# Side-chain chemistry of a minibinder against L-rhamnose 1-epimerase

A surface that mixes charged side chains, methionines and exposed backbone poses a chemical problem: a binder must cover the nonpolar groups while replacing the water it strips from the polar ones. The site on bacterial L-rhamnose 1-epimerase examined here was such a surface, and the binder was an 88-residue helical miniprotein. All structures and binding effects below were predicted by computation, and none was measured.

Target sequence: MERFAWKATVKEGKLEEYKYRHANIWPEMKQVLKEAGISNYTIWNVGNELFGYFECEKGVAYAEKYQAESPVVDKWNEYMKDVMVMEMDPKTGAQPKMQQVFFLP

Starting binder sequence: GRERVRELAGQIEAELQRAARSGEIPDFTPEKATTVANYVRNLAKKGLTAALLVRMVRRALRQFGDDDDPALQRIMRLVERLAEEAEQ

Predicted structure:
């Protein structure tokens, strides 16, 4: 079981729309996340800052690859681009990988 | 080979920087152009299929413009060439 956390930003004035779209997440998007081995997915905000956390029963590398290969994720990202900014690490260009600094089982 | 991939990555960065300096794409800065260029270079090292590499770069660029933007189309044609070279 590996863990993944991410940070992103909701666009100004778009937080309620962001919440609405996740409350009404597409069934096919839920299926992709399940097949990617993702569970215990929570997203939190303070202001326009978003913090996500999920667990990967098949490992983070598998979950990343499964999502990268999915046309459903392509459609979801296009759908979400008017409400959020996808973070890119300036050195790698990839979504910033947060480091786990504490774990209590 | 590696030399051709490096040459194409340089061409991609040059086109990204040109698009950023032109101001034709709102909010696409030289810093973002460097970030995308670094992304392309890092993806080229991962042993991805050409199709997957192209998909991932296109996904990143769609944050800044539509598929119909001529500068982005030119960049993606170079990315396609790079992806084919990196797959070999």
């Amino acid at each position: 079981m590996e863990r993944f956390a991410w940070k992103a930003t909701v666009k100004e004035g778009k937080l309620e729309e962001y919440k609405y779209r996740h409350a009404n997440i597409w069934p096919e998007m839920k299926q992709v996340l399940k097949e990617a081995g993702i569970s215990n997915y929570t997203i939190w905000n303070v202001g326009n800052e978003l913090f996500g956390y999920f667990e990967c029963e098949k490992g983070v590398a598998y979950a990343e690859k499964y999502q990268a290969e999915s046309p459903v994720v392509d459609k979801w990202n296009e759908y979400m681009k008017d409400v959020m900014v996808m973070e890119m690490d300036p050195k790698t260009g990839a979504q910033p990988k947060m480091q786990q600094v504490f774990f209590l089982p | 080979g590696r030399e051709r991939v490096r040459e194409l990555a340089g061409q991609i960065e040059a086109e990204l920087q040109r698009a950023a300096r032109s101001g034709e794409i709102p909010d696409f800065t030289p810093e973002k152009a460097t970030t995308v260029a670094n992304y392309v270079r890092n993806l080229a090292k991962k042993g991805l299929t050409a199709a997957l590499l192209v998909r991932m770069v296109r996904r990143a660029l769609r944050q800044f413009g539509d598929d119909d933007d001529p500068a982005l189309q030119r960049i993606m044609r170079l990315v396609e060439r790079l992806a084919e070279e990196a797959e070999q």

Initially, binder helix 2 lay against the target loop from M88 to A94, while helix 3 reached target A68, E69, D74, K81 and M86. Each design was made from, and compared with, the best sequence so far, termed the parent sequence.

## The contact faces of helices 2 and 3

In the N38->D, Y39->I variant, the binder's predicted hold on the target was weaker. On helix 2, N38 had hydrogen-bonded to the backbone of target P90 and touched K91, while binder Y39 had covered target M88, G93 and A94. The variant could not be placed reliably. Aspartate lacks the amide donor and isoleucine the broad ring, so either could have been responsible.

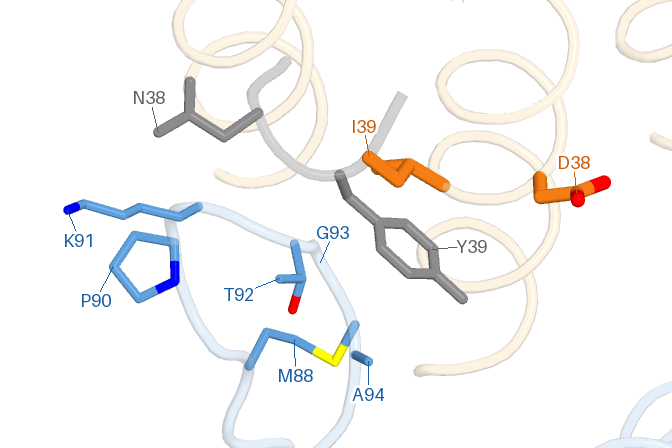
N38->D and Y39->I beside target M88 and P90 to A94, with old side chains in gray, new ones in orange and target residues in blue. Here and below, any dashes link polar atoms that lie close in one sampled model; some don't hold up in repeat predictions, and the text doesn't count them.

With R55->D and R62->M, predicted binding suffered. On helix 3, R55 had formed a salt bridge with target D74, and the backbone of R62 had hydrogen-bonded to target K81. No dependable binding mode emerged, but repulsion between the new aspartate and target D74 was a plausible cause.

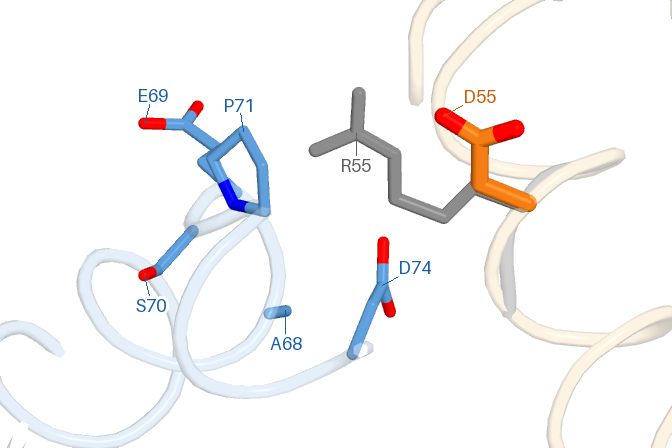
R55->D, with the variant laid onto the parent's pose, near target A68, E69 and D74.

The T35->A, A60->K, Q63->W variant was predicted to bind the target far more tightly than the parent sequence. Binder A35 kept contact with target M88 but gave up P90. Where A60 had only grazed target M88, K60 lay against it and hydrogen-bonded to the G93 backbone. Binder Q63 had rested on target M86, whereas the larger W63 spanned K81, M84 and M86. Elsewhere, binder K32 gained contact with target M88 as Y39 lost it, and binder R59 added hydrogen bonds to the backbone of target Q67 and S70. Fuller coverage of the methionines probably helped, although no substitution was isolated. All three were carried forward.

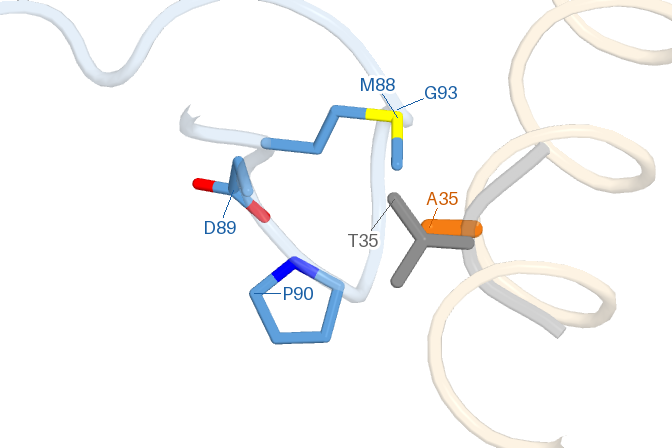
T35->A beside target M88, D89, P90 and G93.

## Around target A68 and D74

In the R55->K, R59->N variant, the modelled hold on the target was stronger. Both arginines had formed salt bridges with target D74. Binder K55 kept its bridge, packed against D74 instead of E69, and hydrogen-bonded to the target A68 backbone. Binder N59 hydrogen-bonded to D74, giving up the arginine's contacts with target Q67, A68, S70 and V73. Binder F64 also gained contact with target M86, while N42 lost its bond to target T92. One cation and a neutral donor may have suited the carboxylate better than neighbouring arginines. Both substitutions entered the parent sequence.

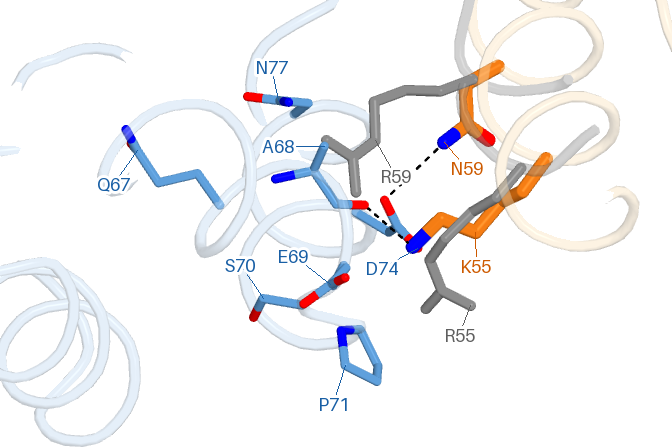
R55->K and R59->N with target Q67 to P71, D74 and N77.

On the matter of V36->T and L52->I, computed binding suffered. Binder V36 had packed against target M88, which the more polar threonine scarcely reached. Binder L52 had covered target A68 and E69, but the β-branched isoleucine retained only E69. Either loss of packing could have accounted for the result.

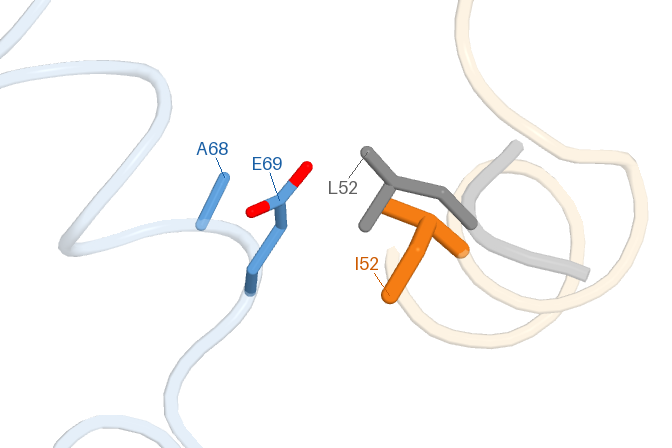
L52->I beside target A68 and E69.

The complex with the K45->E, N59->R variant was predicted to be less tight than that of the parent sequence. Binder position 45 made no persistent contact in either form. R59 replaced the hydrogen bond to target D74 with a salt bridge, and binder N42 regained the target T92 backbone. These contacts did not explain the decline, although the result agreed with a preference for asparagine at 59.

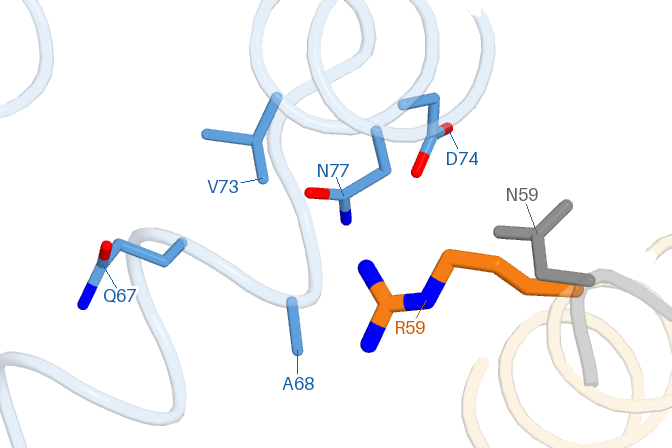
N59->R among target Q67, A68, V73, D74 and N77.

## Target K81 and the methionine-rich loop

In the K60->R, R62->V variant, the predicted hold was weaker. Binder R60 preserved the lysine's contacts with target M88 and G93 and added M86, which binder F64 ceased to touch. V62 made a backbone hydrogen bond to target K81, whereas R62 had only brushed E78 and K81. The bulkier R60 may have displaced F64, or losing the charge near target E78 may have mattered.

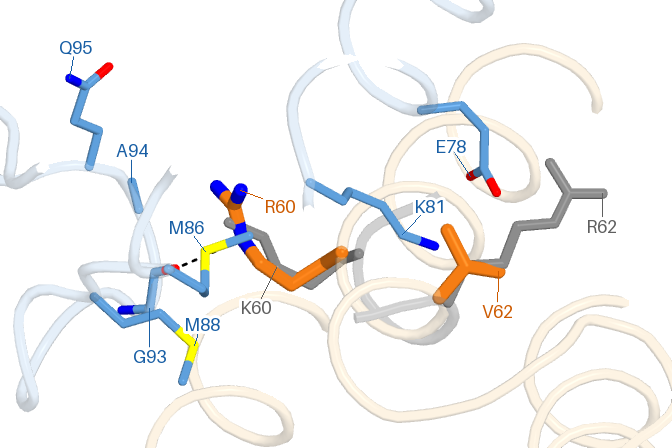
K60->R and R62->V with target E78, K81, M86, M88 and G93.

With R62->M and W63->F, predicted binding suffered greatly. Binder M62 gained a backbone hydrogen bond to target K81, and F63 lay against target K81 and M86 as the tryptophan had. The contacts alone did not account for so large a loss. The smaller ring may have buried less surface, but its effect could not be separated from the removal of R62.

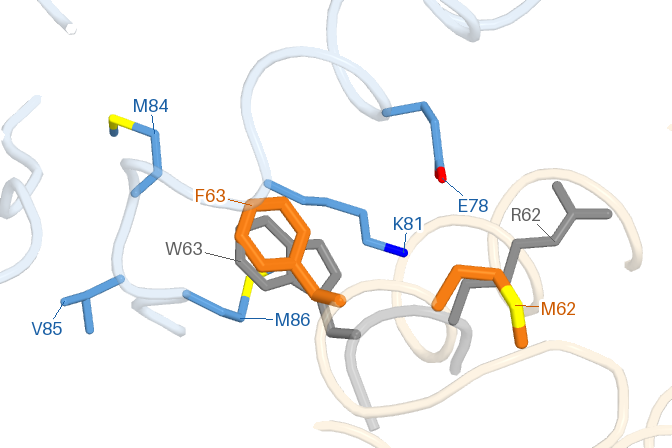
R62->M and W63->F beside target E78, K81 and M84 to M86.

The A35->V, K55->Q variant was expected to bind far less tightly than the parent sequence. Binder V35 reached target P90 as well as M88, but the neutral Q55 lost the salt bridge to target D74 and the hydrogen bond to A68. Binder N38 also released target P90 and K91, and binder M56 left target A68. Loss of the charge pair was a likely cause, and the added bulk at 35 may have disturbed the loop contacts.

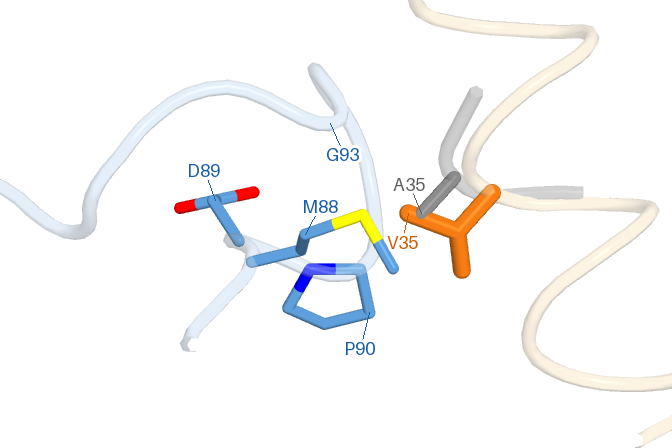
A35->V beside target M88, D89, P90 and G93.

In the G10->A, D27->G, N42->L variant, the computed hold was essentially unchanged. Binder positions 10, in helix 1, and 27, in a loop, had no lasting target contact before or after. N42 had only skimmed target K91 and T92, and L42 similarly skimmed T92 and A94, while binder N38 gained contact with T92. Little appeared to be at stake at these positions, and the parent sequence was retained.

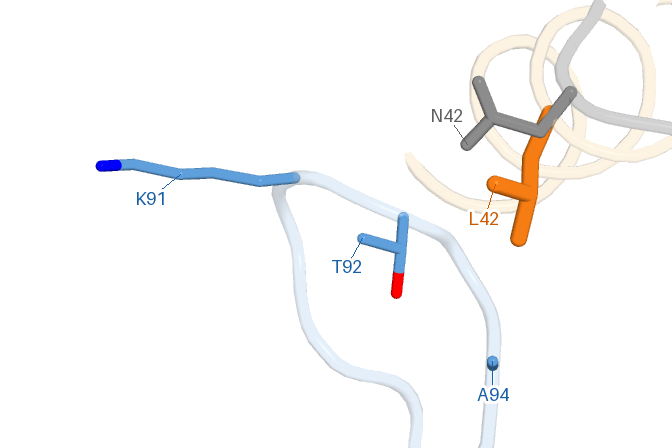
N42->L near target K91, T92 and A94.

## The centre and rim of the interface

For K55->F and R62->K, predicted binding deteriorated sharply, and no reliable placement was obtained. Lysine preserved the charge at binder position 62, which had made only glancing contact. Phenylalanine at 55 could supply neither the salt bridge to target D74 nor the hydrogen bond to A68, making it the likelier cause.

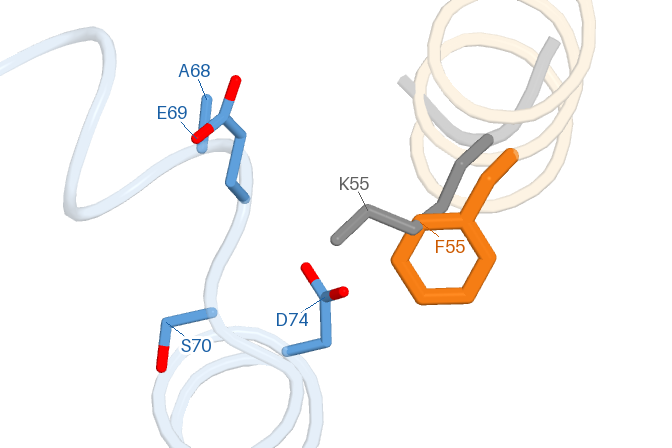
K55->F near target A68, E69, S70 and D74.

The complex with the K32->P, L48->Y variant was predicted to be tighter than that of the parent sequence. Binder P32 largely withdrew from target M88, against which K32 had packed. In the loop before helix 3, L48 had lacked a steady partner, whereas Y48 rested on target K65. An aromatic ring can lie favorably along a lysine's methylene groups, and proline may have steadied the early part of helix 2, but neither contribution was isolated. Both substitutions were carried forward.

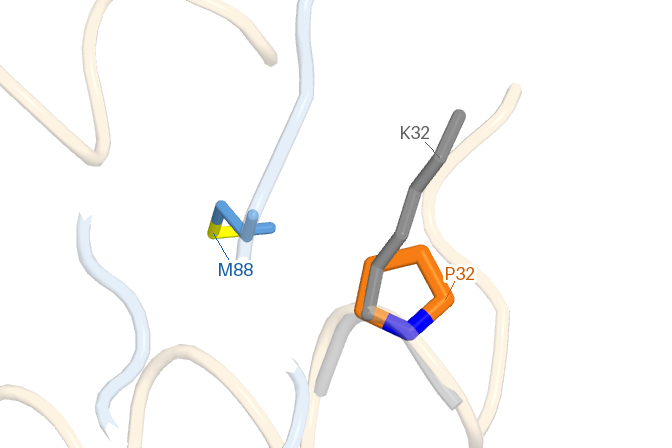
K32->P beside target M88.

In the P32->K, A35->T, M56->R variant, the modelled hold was weaker. Binder position 32 stayed marginal to target M88, and T35 added contact with target P90. R56 kept the methionine's contact with target A68 and formed a salt bridge to D74. Binder W63 gained target V85, but N38 lost target K91 and F64 lost target M88. As with arginine at 59, a further cation at D74 accompanied a poorer result, although the lost packing offered another explanation.

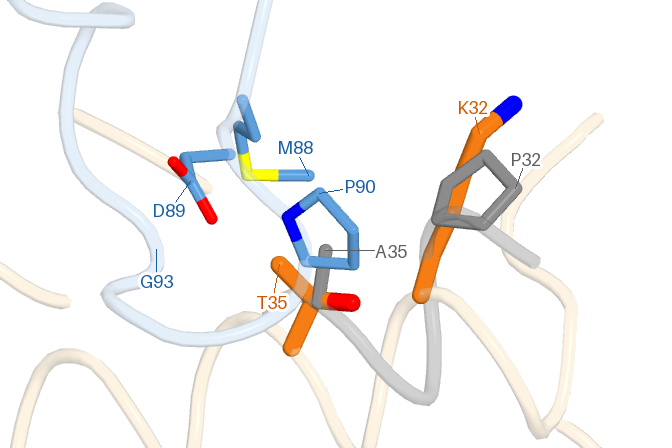
P32->K and A35->T with target M88, D89, P90 and G93.

## Binder F64 and the surrounding helical faces

On the matter of R62->A and F64->L, predicted binding suffered. Binder position 62 only brushed target K81 in either form. F64 had packed against target M88 in this parent, whereas L64 made no stable contact. Binder K60 gained target M86, and N42 lost a hydrogen bond to the target K91 backbone. Leucine may have been too short to replace the ring.

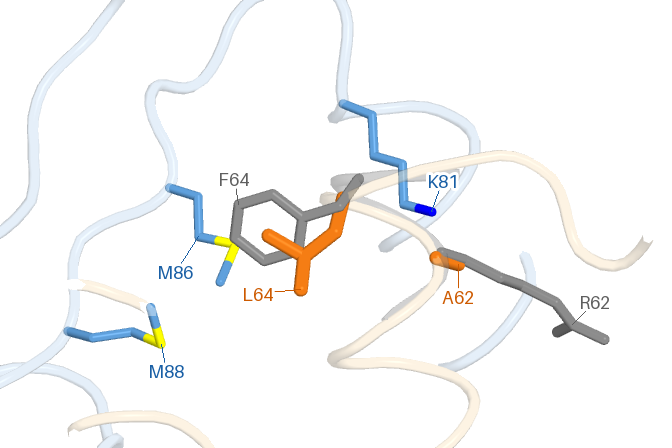
R62->A and F64->L with target K81, M86 and M88.

The K46->R, F64->H variant was computed to bind far less tightly than the parent sequence. Binder R46 formed a salt bridge with target E64, which K46 had scarcely reached, but H64 only grazed target M86 and M88. Binder N42 again lost its bond to target K91, and K55 lost its packing against target D74. The new charge pair apparently could not offset a smaller, more polar ring beside the methionines.

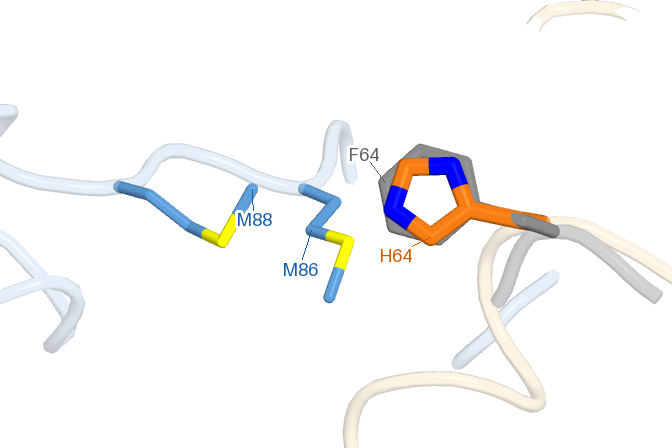
F64->H beside target M86 and M88.

In the V36->I, K55->M variant, the predicted hold was much weaker. Binder I36 retained the valine's contact with target M88, and K60 gained target M86. M55, however, lost target D74 altogether and kept only a faint contact with A68. Methionine approximates lysine's shape without its charge, which suggested that the ammonium group was what mattered.

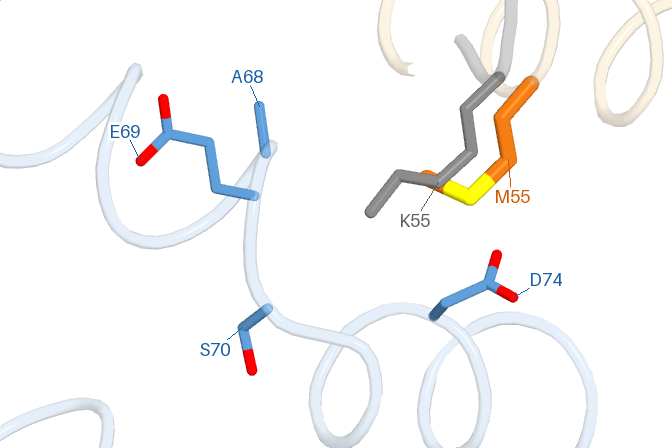
K55->M near target A68, E69, S70 and D74.

With N42->L and F64->A, modelled binding suffered severely, and the complex had no well-defined arrangement. In this parent, binder N42 had hydrogen-bonded to the backbone of target K91 and T92, and F64 had covered target M88. The earlier tolerance of L42 pointed toward removal of the ring as the cause, but N42 had lacked those bonds then, so both substitutions may have contributed.

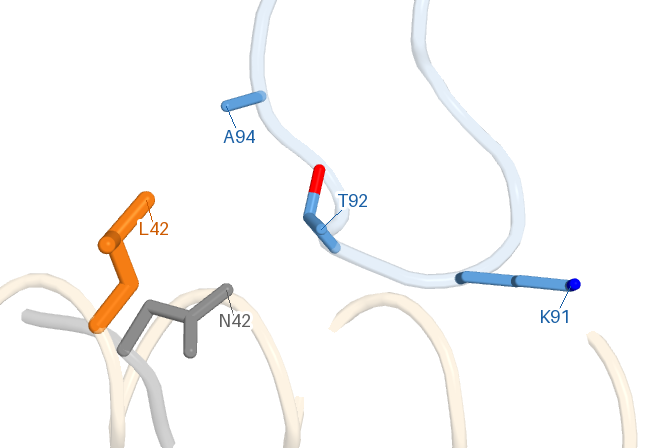
N42->L with target K91, T92 and A94.

## The assembled interface

The best design overall arose from K32->P and L48->Y and also carried T35->A, R55->K, R59->N, A60->K and Q63->W. It was predicted to bind far better than the starting binder, with a confidently modelled interface.

Final binder sequence: GRERVRELAGQIEAELQRAARSGEIPDFTPEPATAVANYVRNLAKKGYTAALLVKMVRNKLRWFGDDDDPALQRIMRLVERLAEEAEQ

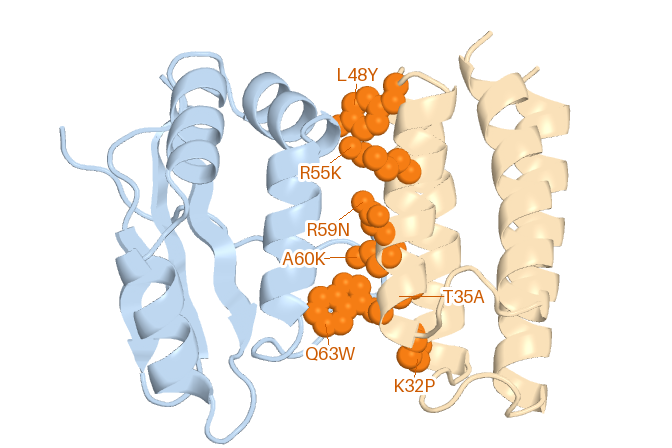
The whole final complex, with the target in pale blue, the binder in pale orange and side chains that differ from the start as orange spheres.

At target D74, the predictions favored lysine at binder position 55 with a neutral hydrogen-bond donor at 59. Over target M86 and M88, they favored large aromatics at binder positions 63 and 64, a lysine at 60 that also reached the loop backbone, and small nonpolar residues at 35 and 36. Binder N38, Y39 and N42 engaged the target loop from P90 to A94 through hydrogen bonds and packing, while binder Y48, L52 and M56 laid aromatic or aliphatic surface against target K65, A68 and E69.

Because substitutions were always combined, these preferences remained inferences. The predictions argued against removing the positive charge at 55, crowding target D74 with additional arginines, shrinking the rings at 63 or 64, or enlarging residue 35. Every design that replaced binder R62 also fared worse, despite its marginal contacts. An added salt bridge did not ensure better predicted binding, particularly when nonpolar packing was lost with it.